Designing a minibinder against a bacterial GFA family protein

We start with a helical minibinder of 90 residues, modeled with its third helix lying across the target, a bacterial GFA family protein. Every structure here is computed, and every effect on binding is an estimate that no experiment has tested.

The target sequence: MSQLEGGCACGAVRYRLKSGPMFVHCCHCSDCQRQVGSAFVINALIETDRIEVLAGEIAPTAMPTDSGRPHLVYRCTGCGTTIWSDYGDRKVMSFLRATTLDDRAALSPDVHIFTRSKLPWVELPDGVRAYDVYYDMQKEWPAESLARREALLGPGR

The starting binder: QKYYYYNEEYKENYKIIKEFYKYLKLAYKYKDDEYYEKAIELGEQIEKLPDSSDQIVAQEFYFELKNIYKDFKKGKPSKSSMDLLLKLLQ

The predicted pose of the binder on its target:
């Protein structure tokens, strides 16, 4: 079984995921579009301690927000490729950029979100759940993924 | 960390988002219909704001809040992971 490994565009950063993610978003919001220069971003939601950096240096950039709570974008210090985001400075949970995996097709989106901002030339796959803005994770997430989130964010942390 | 305001539109968005988090904390602390309903109303207003990184965080809280309030109205204990998330609003 091959491991989920990836890295930045320049090759300096290498990482490995210790497990599969809890859930995968394809986000069509216009903020994501601007930040990455693409029609959408594919975020694999995973515990931060399950991202093992094997080589290279990663550092956060604090992106401004309306509320002032940061969006921390963790990038290769050499080339600027984003490896993961931390929306809200949660520290323990990360939004990994799934297309930085060596096998870019390894993690397909479970849902599409913010489709109100989907570009008109992008077609959504048949059968995948899509939401104008966001969704109820109690309805969409597998029970095991919800349990992982509870262990990270619930009482006793 | 540094927080920046870009223009008058951001100031207004900040007010609504700040008020949402205020009532979210009040609803969690006091478990009162009026605080829950005010927080939900503010979450609906946030949903109508332009896309931003704040939307990701706020929408997660808003959907969690809706589930907590649904359980509260049924007299059920909350299953929410809200404790850690609320600490992030400190």
């Amino acid at each position: 079984m091959s491991q989920l490994e990836g890295g930045c565009a320049c090759g300096a950063v290498r990482y490995r995921l210790k497990s599969g993610p809890m859930f995968v978003h394809c986000c069509h919001c216009s903020d994501c579009q601007r930040q990455v220069g693409s029609a959408f971003v594919i975020n694999a939601l995973i515990e931060t301690d399950r991202i093992e950096v094997l080589a290279g240096e990663i550092a956060p950039t604090a992106m401004p927000t309306d509320s002032g709570r940061p969006h921390l974008v963790y990038r290769c210090t050499g080339c600027g490729t984003t490896i993961w985001s931390d929306y809200g400075d949660r520290k323990v949970m990360s939004f990994l950029r799934a297309t930085t995996l060596d096998d870019r097709a390894a993690l397909s989106p479970d849902v599409h979100i913010f489709t109100r901002s989907k570009l008109p030339w992008v077609e959504l796959p048949d059968g995948v759940r899509a939401y104008d803005v966001y969704y109820d994770m109690q309805k969409e997430w597998p029970a095991e993924s919800l349990a992982r989130r509870e262990a990270l964010l619930g009482p006793g942390r | 960390q540094k927080y920046y305001y870009y223009n008058e539109e951001y100031k207004e968005n900040y007010k609504i988002i700040k008020e949402f988090y205020k009532y979210l904390k009040l609803a969690y602390k006091y478990k009162d219909d009026e605080y829950y309903e005010k927080a939900i109303e503010l979450g609906e207003q946030i949903e109508k704001l332009p896309d931003s990184s704040d939307q990701i965080v706020a929408q997660e809280f808003y959907f969690e809040l809706k589930n907590i309030y649904k359980d509260f109205k049924k007299g059920k204990p909350s299953k929410s992971s809200m404790d850690l998330l609320l600490k992030l609003l400190q």

Just before helix 3, binder Asp51 forms a salt bridge with target Arg116 and hydrogen bonds to Ser30 and Ser117. Along the helix, binder Ile56 and Val57 rest on target Tyr87, while binder Gln59 and Phe63 cover the stretch around target Tyr134. Binder Glu60 and Glu64 pair with target arginines, and helices 1 and 4 add flanking contacts. This design is our first running best.

We begin in helix 3, with Ser53→Thr, Gln59→Glu and Phe63→Gln. Predicted affinity falls sharply. Thr53 still hydrogen bonds to target Asp31 but leaves His71 and Tyr87. Glu59 gains salt bridges to target Arg90 and Arg149, and Gln63 trades aromatic packing for hydrogen bonds to the target backbone. Perhaps these polar contacts cannot repay the lost packing.

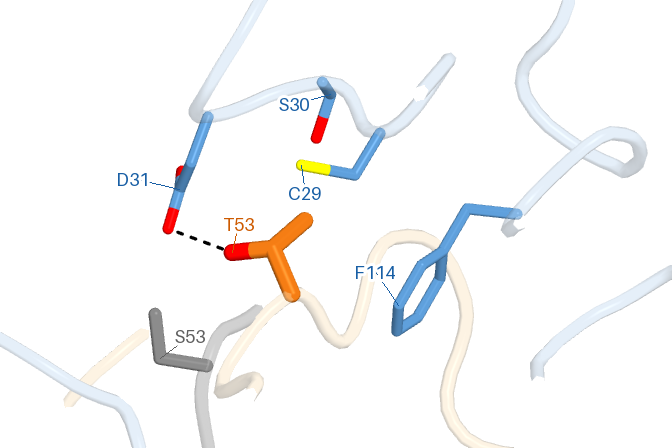
Ser53→Thr near target Ser30 and Asp31, with the old binder laid onto the new pose, the old side chain gray, the new one orange and target residues blue. Here and below, any dashes link polar atoms that lie close in one sampled model; the text counts only contacts that most of the models share.

Next come Asp51→Asn in the loop and Val57→Lys in helix 3. This variant scores far below the running best, and it cannot be placed reliably on the target. Asparagine lacks the charge that paired with target Arg116, and lysine puts a charge where valine met target Tyr87. Either could be responsible.

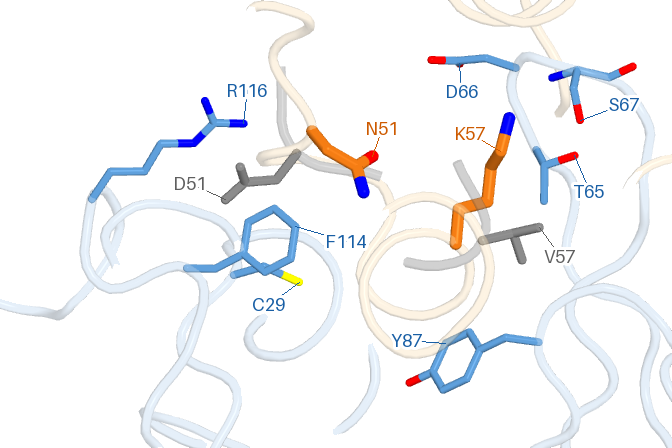
Asp51→Asn and Val57→Lys, laid onto the earlier pose, with target Tyr87 and Arg116.

With Leu49→Val and Asp51→Ser, both in that loop, predicted affinity again falls steeply, and no dependable pose emerges. Leu49 held target Arg116 through its backbone, which valine could also do. Serine cannot replace the aspartate's salt bridge, making it the likelier culprit.

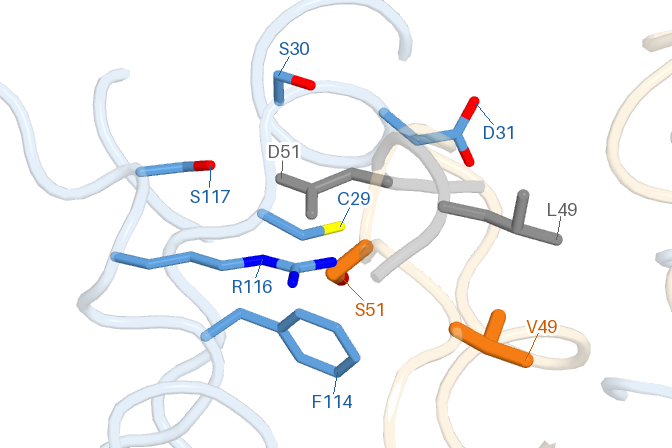
Leu49→Val and Asp51→Ser, laid onto the earlier pose, near target Ser30, Arg116 and Ser117.

Asn13→Tyr in helix 1, paired with Pro50→Ile in the loop, scores far lower and leaves the binder's placement uncertain. The original residues only graze target Asp66 and Arg116, respectively, so contacts explain little. Proline restricts the backbone, however, and may help position binder Asp51.

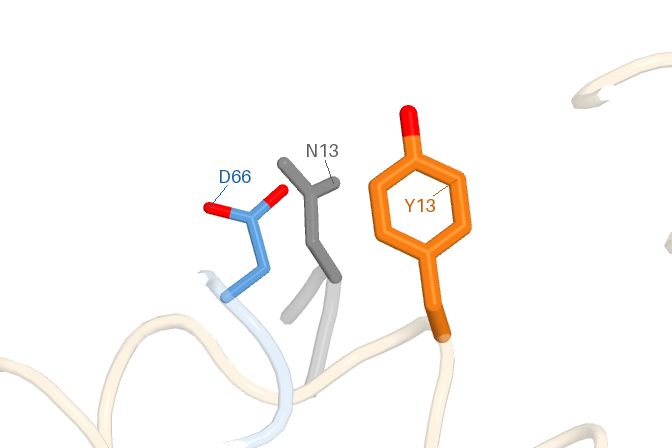
Asn13→Tyr, laid onto the earlier pose, beside target Asp66.

Back in helix 3, we try Gln59→Leu, Phe63→Tyr and Glu64→Phe. Predicted affinity is about unchanged, and the starting design stays. Leu59 keeps target Tyr134 but loses Val133, while Tyr63 packs much as phenylalanine did. Phe64 gives up the salt bridge to target Arg149, hinting that this bridge is dispensable.

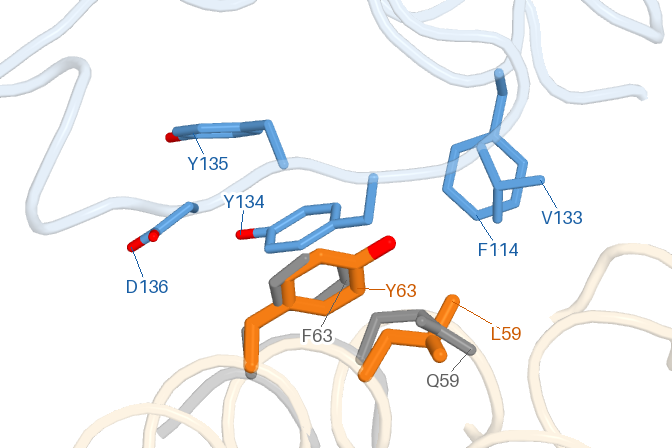
Phe63→Tyr and Gln59→Leu beside target Val133, Tyr134 and Tyr135.

Now take Val57→Glu and Glu64→Asn in helix 3, with Leu84→Ile in helix 4. Predicted affinity rises, and all three mutations enter the running best. Glu57 still lies against target Tyr87 and adds a salt bridge to Arg69, which binder Tyr21 now touches too. Asn64 loses the bridge to target Arg149, and Ile84 meets target Leu153 as leucine did. The new charge pair is a plausible source of the gain, though no variant isolates it.

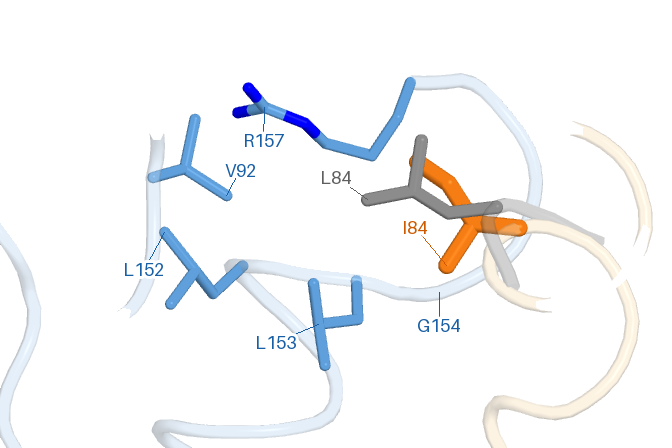
Leu84→Ile near target Leu152, Leu153 and Gly154.

On this new background, Glu57→Tyr with Phe63→Met scores below the running best. Tyr57 lies against target Arg69, Tyr87 and Gly88 but cannot form the salt bridge. Met63 keeps target Tyr134 and Tyr135 while losing Asp136. The cost may come from the missing charge, the missing ring at position 63, or both.

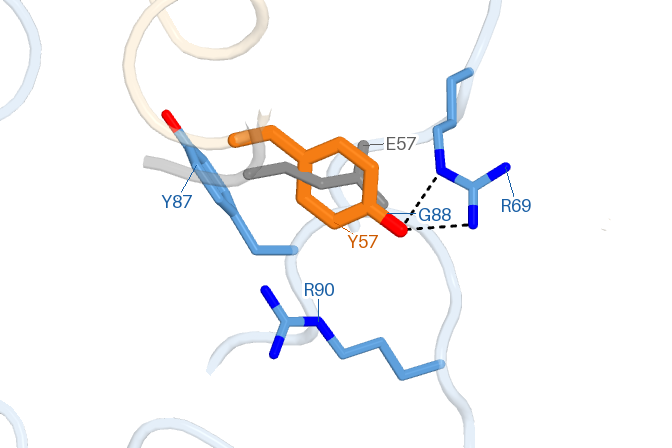
Glu57→Tyr among target Arg69, Tyr87, Gly88 and Arg90.

The next variant combines Ser52→Phe in the loop, Gln59→Glu and the reversion Ile84→Leu. Predicted affinity falls a long way, with no trustworthy pose to interpret. Ser52 only brushed target Asp31 and Asp66, but a ring may not fit there. Glutamate at position 59 also recurs from an earlier large loss, again with other mutations.

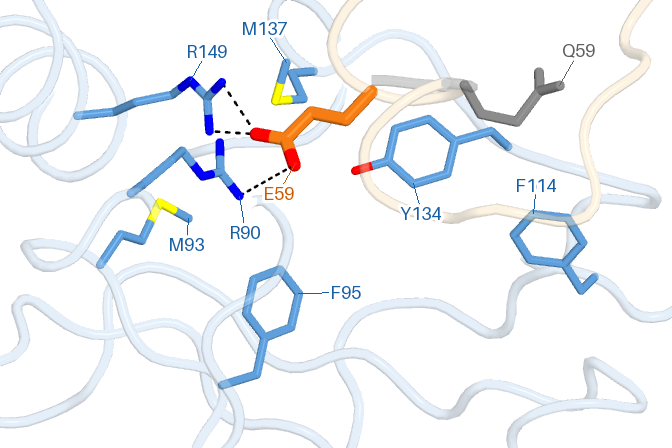
Gln59→Glu with target Arg90, Tyr134, Met137 and Arg149.

What about Tyr5→Asn and Tyr6→Asn in the amino-terminal loop, together with Pro50→Glu? The variant scores far below the running best, and its docking is unresolved. The tyrosines had leaned on target Pro64 and Asp66, and asparagine offers less surface. We cannot separate that effect from the removal of the proline.

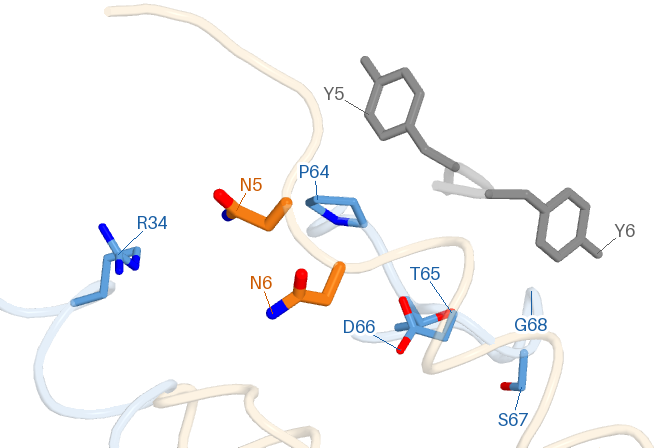
Tyr5→Asn and Tyr6→Asn, laid onto the earlier pose, near target Pro64 and Asp66.

Tyr4→His near the amino terminus and Asn64→Trp in helix 3 leave predicted affinity about level, so neither is kept. His4 loses a faint contact with target Pro64, while Trp64 spreads over target Met137, Gln138 and Arg149. More contact, then, need not mean a better prediction.

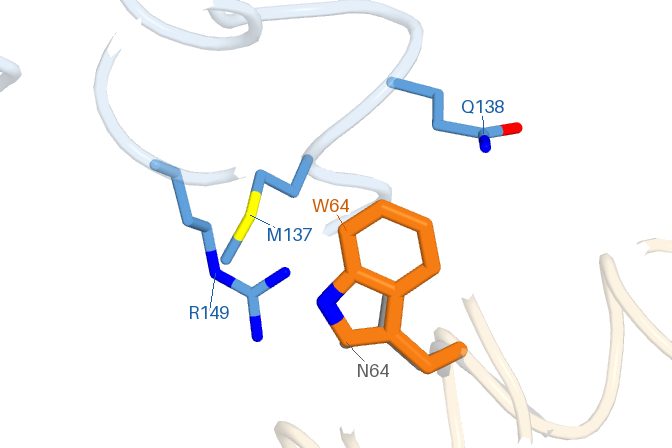
Asn64→Trp beside target Met137, Gln138 and Arg149.

Then we pair Gln59→Met with Phe63→Tyr. This variant scores above the running best and replaces it. Met59 covers target Val133 and Tyr134 as glutamine did, and Tyr63 stays on target Tyr134 and Tyr135. Nearby, binder Gln55 gains a hydrogen bond to target Arg116, and binder Ile56 exchanges target Phe95 for Cys29. Flexible, nonpolar methionine may suit the valine and tyrosine surface better than an amide, but the credit belongs to the pair.

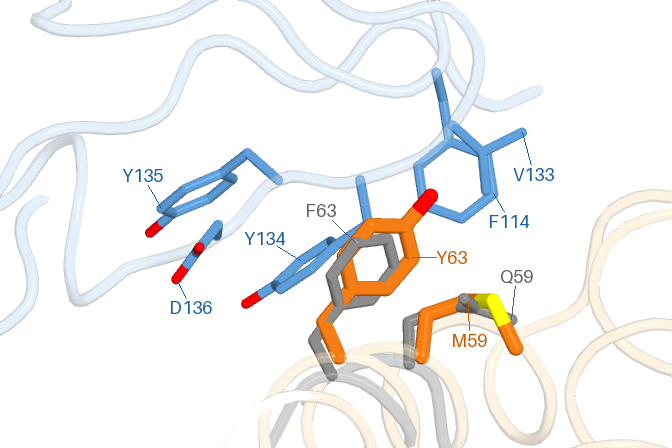
Gln59→Met and Phe63→Tyr beside target Val133, Tyr134 and Tyr135.

Adding Glu44→Lys, Ile56→Met and Ser81→Leu, in helices 2, 3 and 4, makes predicted affinity fall. Positions 44 and 81 have no lasting target contact before or after. Met56 keeps target Tyr87 and Phe114 and shifts from Cys29 to Cys27, while binder Leu89 loses a backbone hydrogen bond to target Arg69. These contacts identify no clear cause.

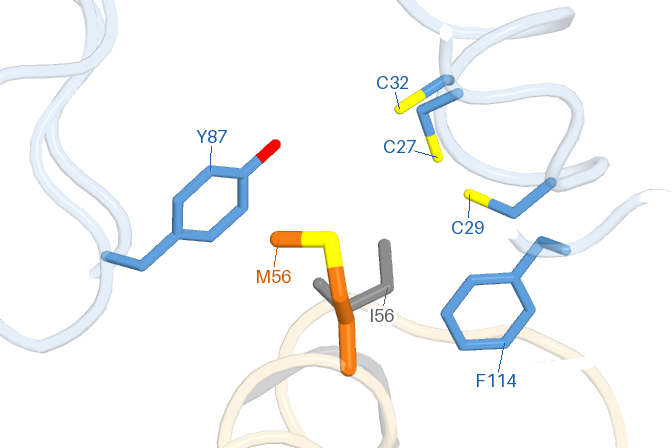
Ile56→Met among target Cys27, Cys29, Tyr87 and Phe114.

Another variant carries Asn67→Gln in helix 3, with Ile84→Leu and Lys87→Asp in helix 4. It scores below the running best. The longer Gln67 loses the hydrogen bond to target Asp136. Leu84 moves from target Glu150, Leu153 and Gly154 to Arg149, although Asp87 picks up target Leu153 and the Gly154 backbone. Binder Ser80 and Leu89 also lose hydrogen bonds, suggesting that helix 4 sits less well.

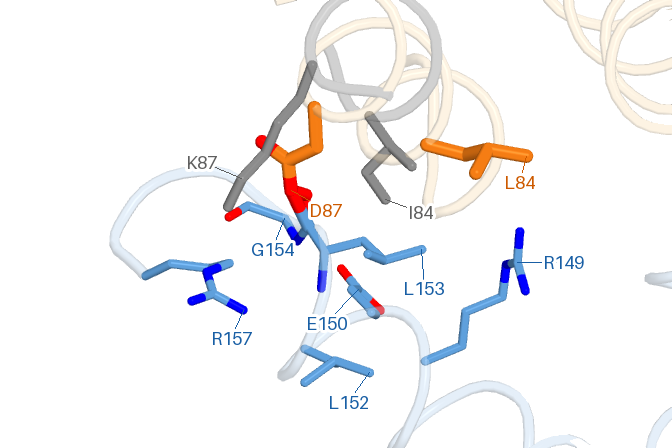
Ile84→Leu and Lys87→Asp near target Arg149, Glu150, Leu153 and Gly154.

Pro50→Leu with Ile56→Met brings a large fall in predicted affinity. The modeled pose is too uncertain to supply new contacts. Every variant replacing Pro50 has fared this way, which fits a role in shaping the loop, although the proline is never changed alone.

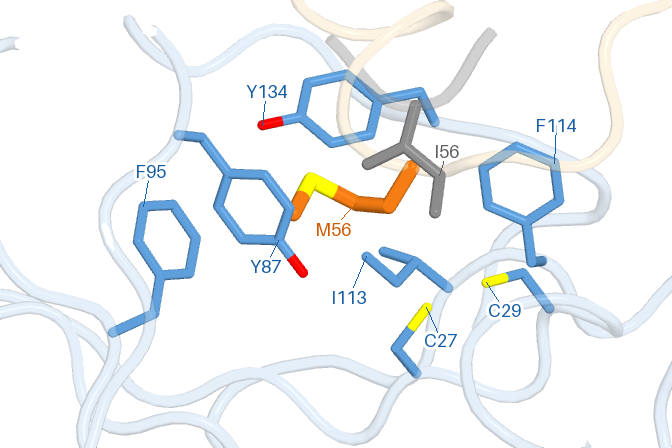
Ile56→Met with target Tyr87, Phe95, Ile113 and Phe114.

When Ile56→Met comes with Ser80→Lys in helix 4, the variant scores about even, and the running best stands. Met56 retains target Tyr87 and Phe114 but loses Cys29, while Lys80 turns a hydrogen bond with target Glu150 into a salt bridge. Unless the effects cancel, methionine is tolerated here, which points toward its companions in the earlier losses.

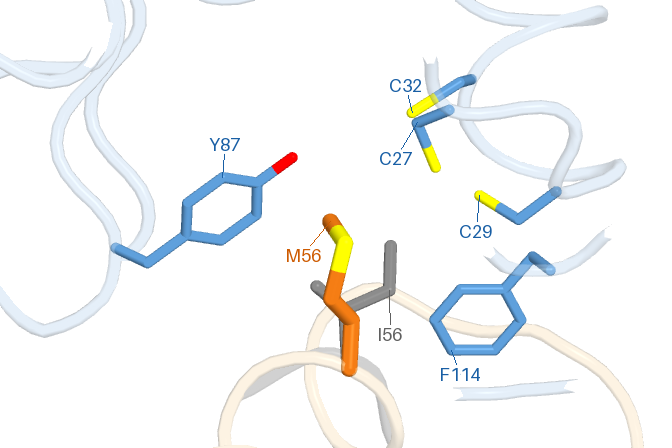
Ile56→Met near target Cys29, Tyr87 and Phe114.

The best design overall therefore carries Val57→Glu, Gln59→Met, Phe63→Tyr, Glu64→Asn and Leu84→Ile. Its predicted affinity is above that of the start, and its interface is modeled with confidence.

Its sequence: QKYYYYNEEYKENYKIIKEFYKYLKLAYKYKDDEYYEKAIELGEQIEKLPDSSDQIEAMEFYYNLKNIYKDFKKGKPSKSSMDILLKLLQ

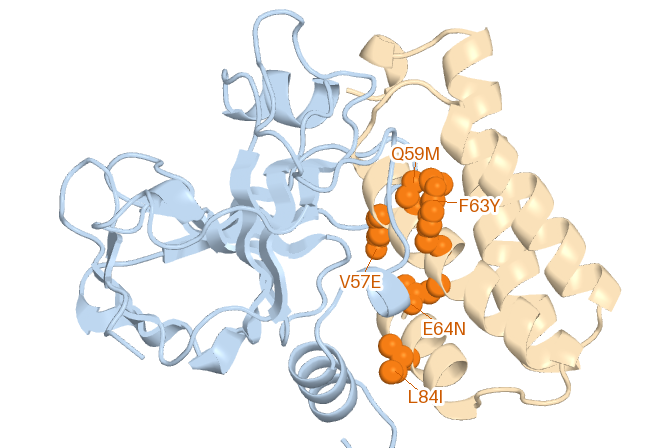
The final complex, with the target pale blue, the binder pale orange and side chains that differ from the start as orange spheres.

So what does this target want? The predictions favor a binder loop that keeps Pro50 and Asp51, with the aspartate facing target Arg116, Ser30 and Ser117. Along helix 3, they favor a nonpolar side chain at 56 against target Tyr87 and Phe114, glutamate at 57 for target Arg69, and methionine at 59 with an aromatic ring at 63 over target Tyr134. The best model also keeps binder Asn67 on target Asp136 and binder Ile84 on target Leu153. Binder Asp54 and Glu60 make polar contacts too, but were never varied, while position 64 appears permissive.

The predictions argue against removing the loop's charge or proline, placing glutamate at 59, or giving up the ring at 63. Because the mutations always come in groups, each of these preferences remains an inference.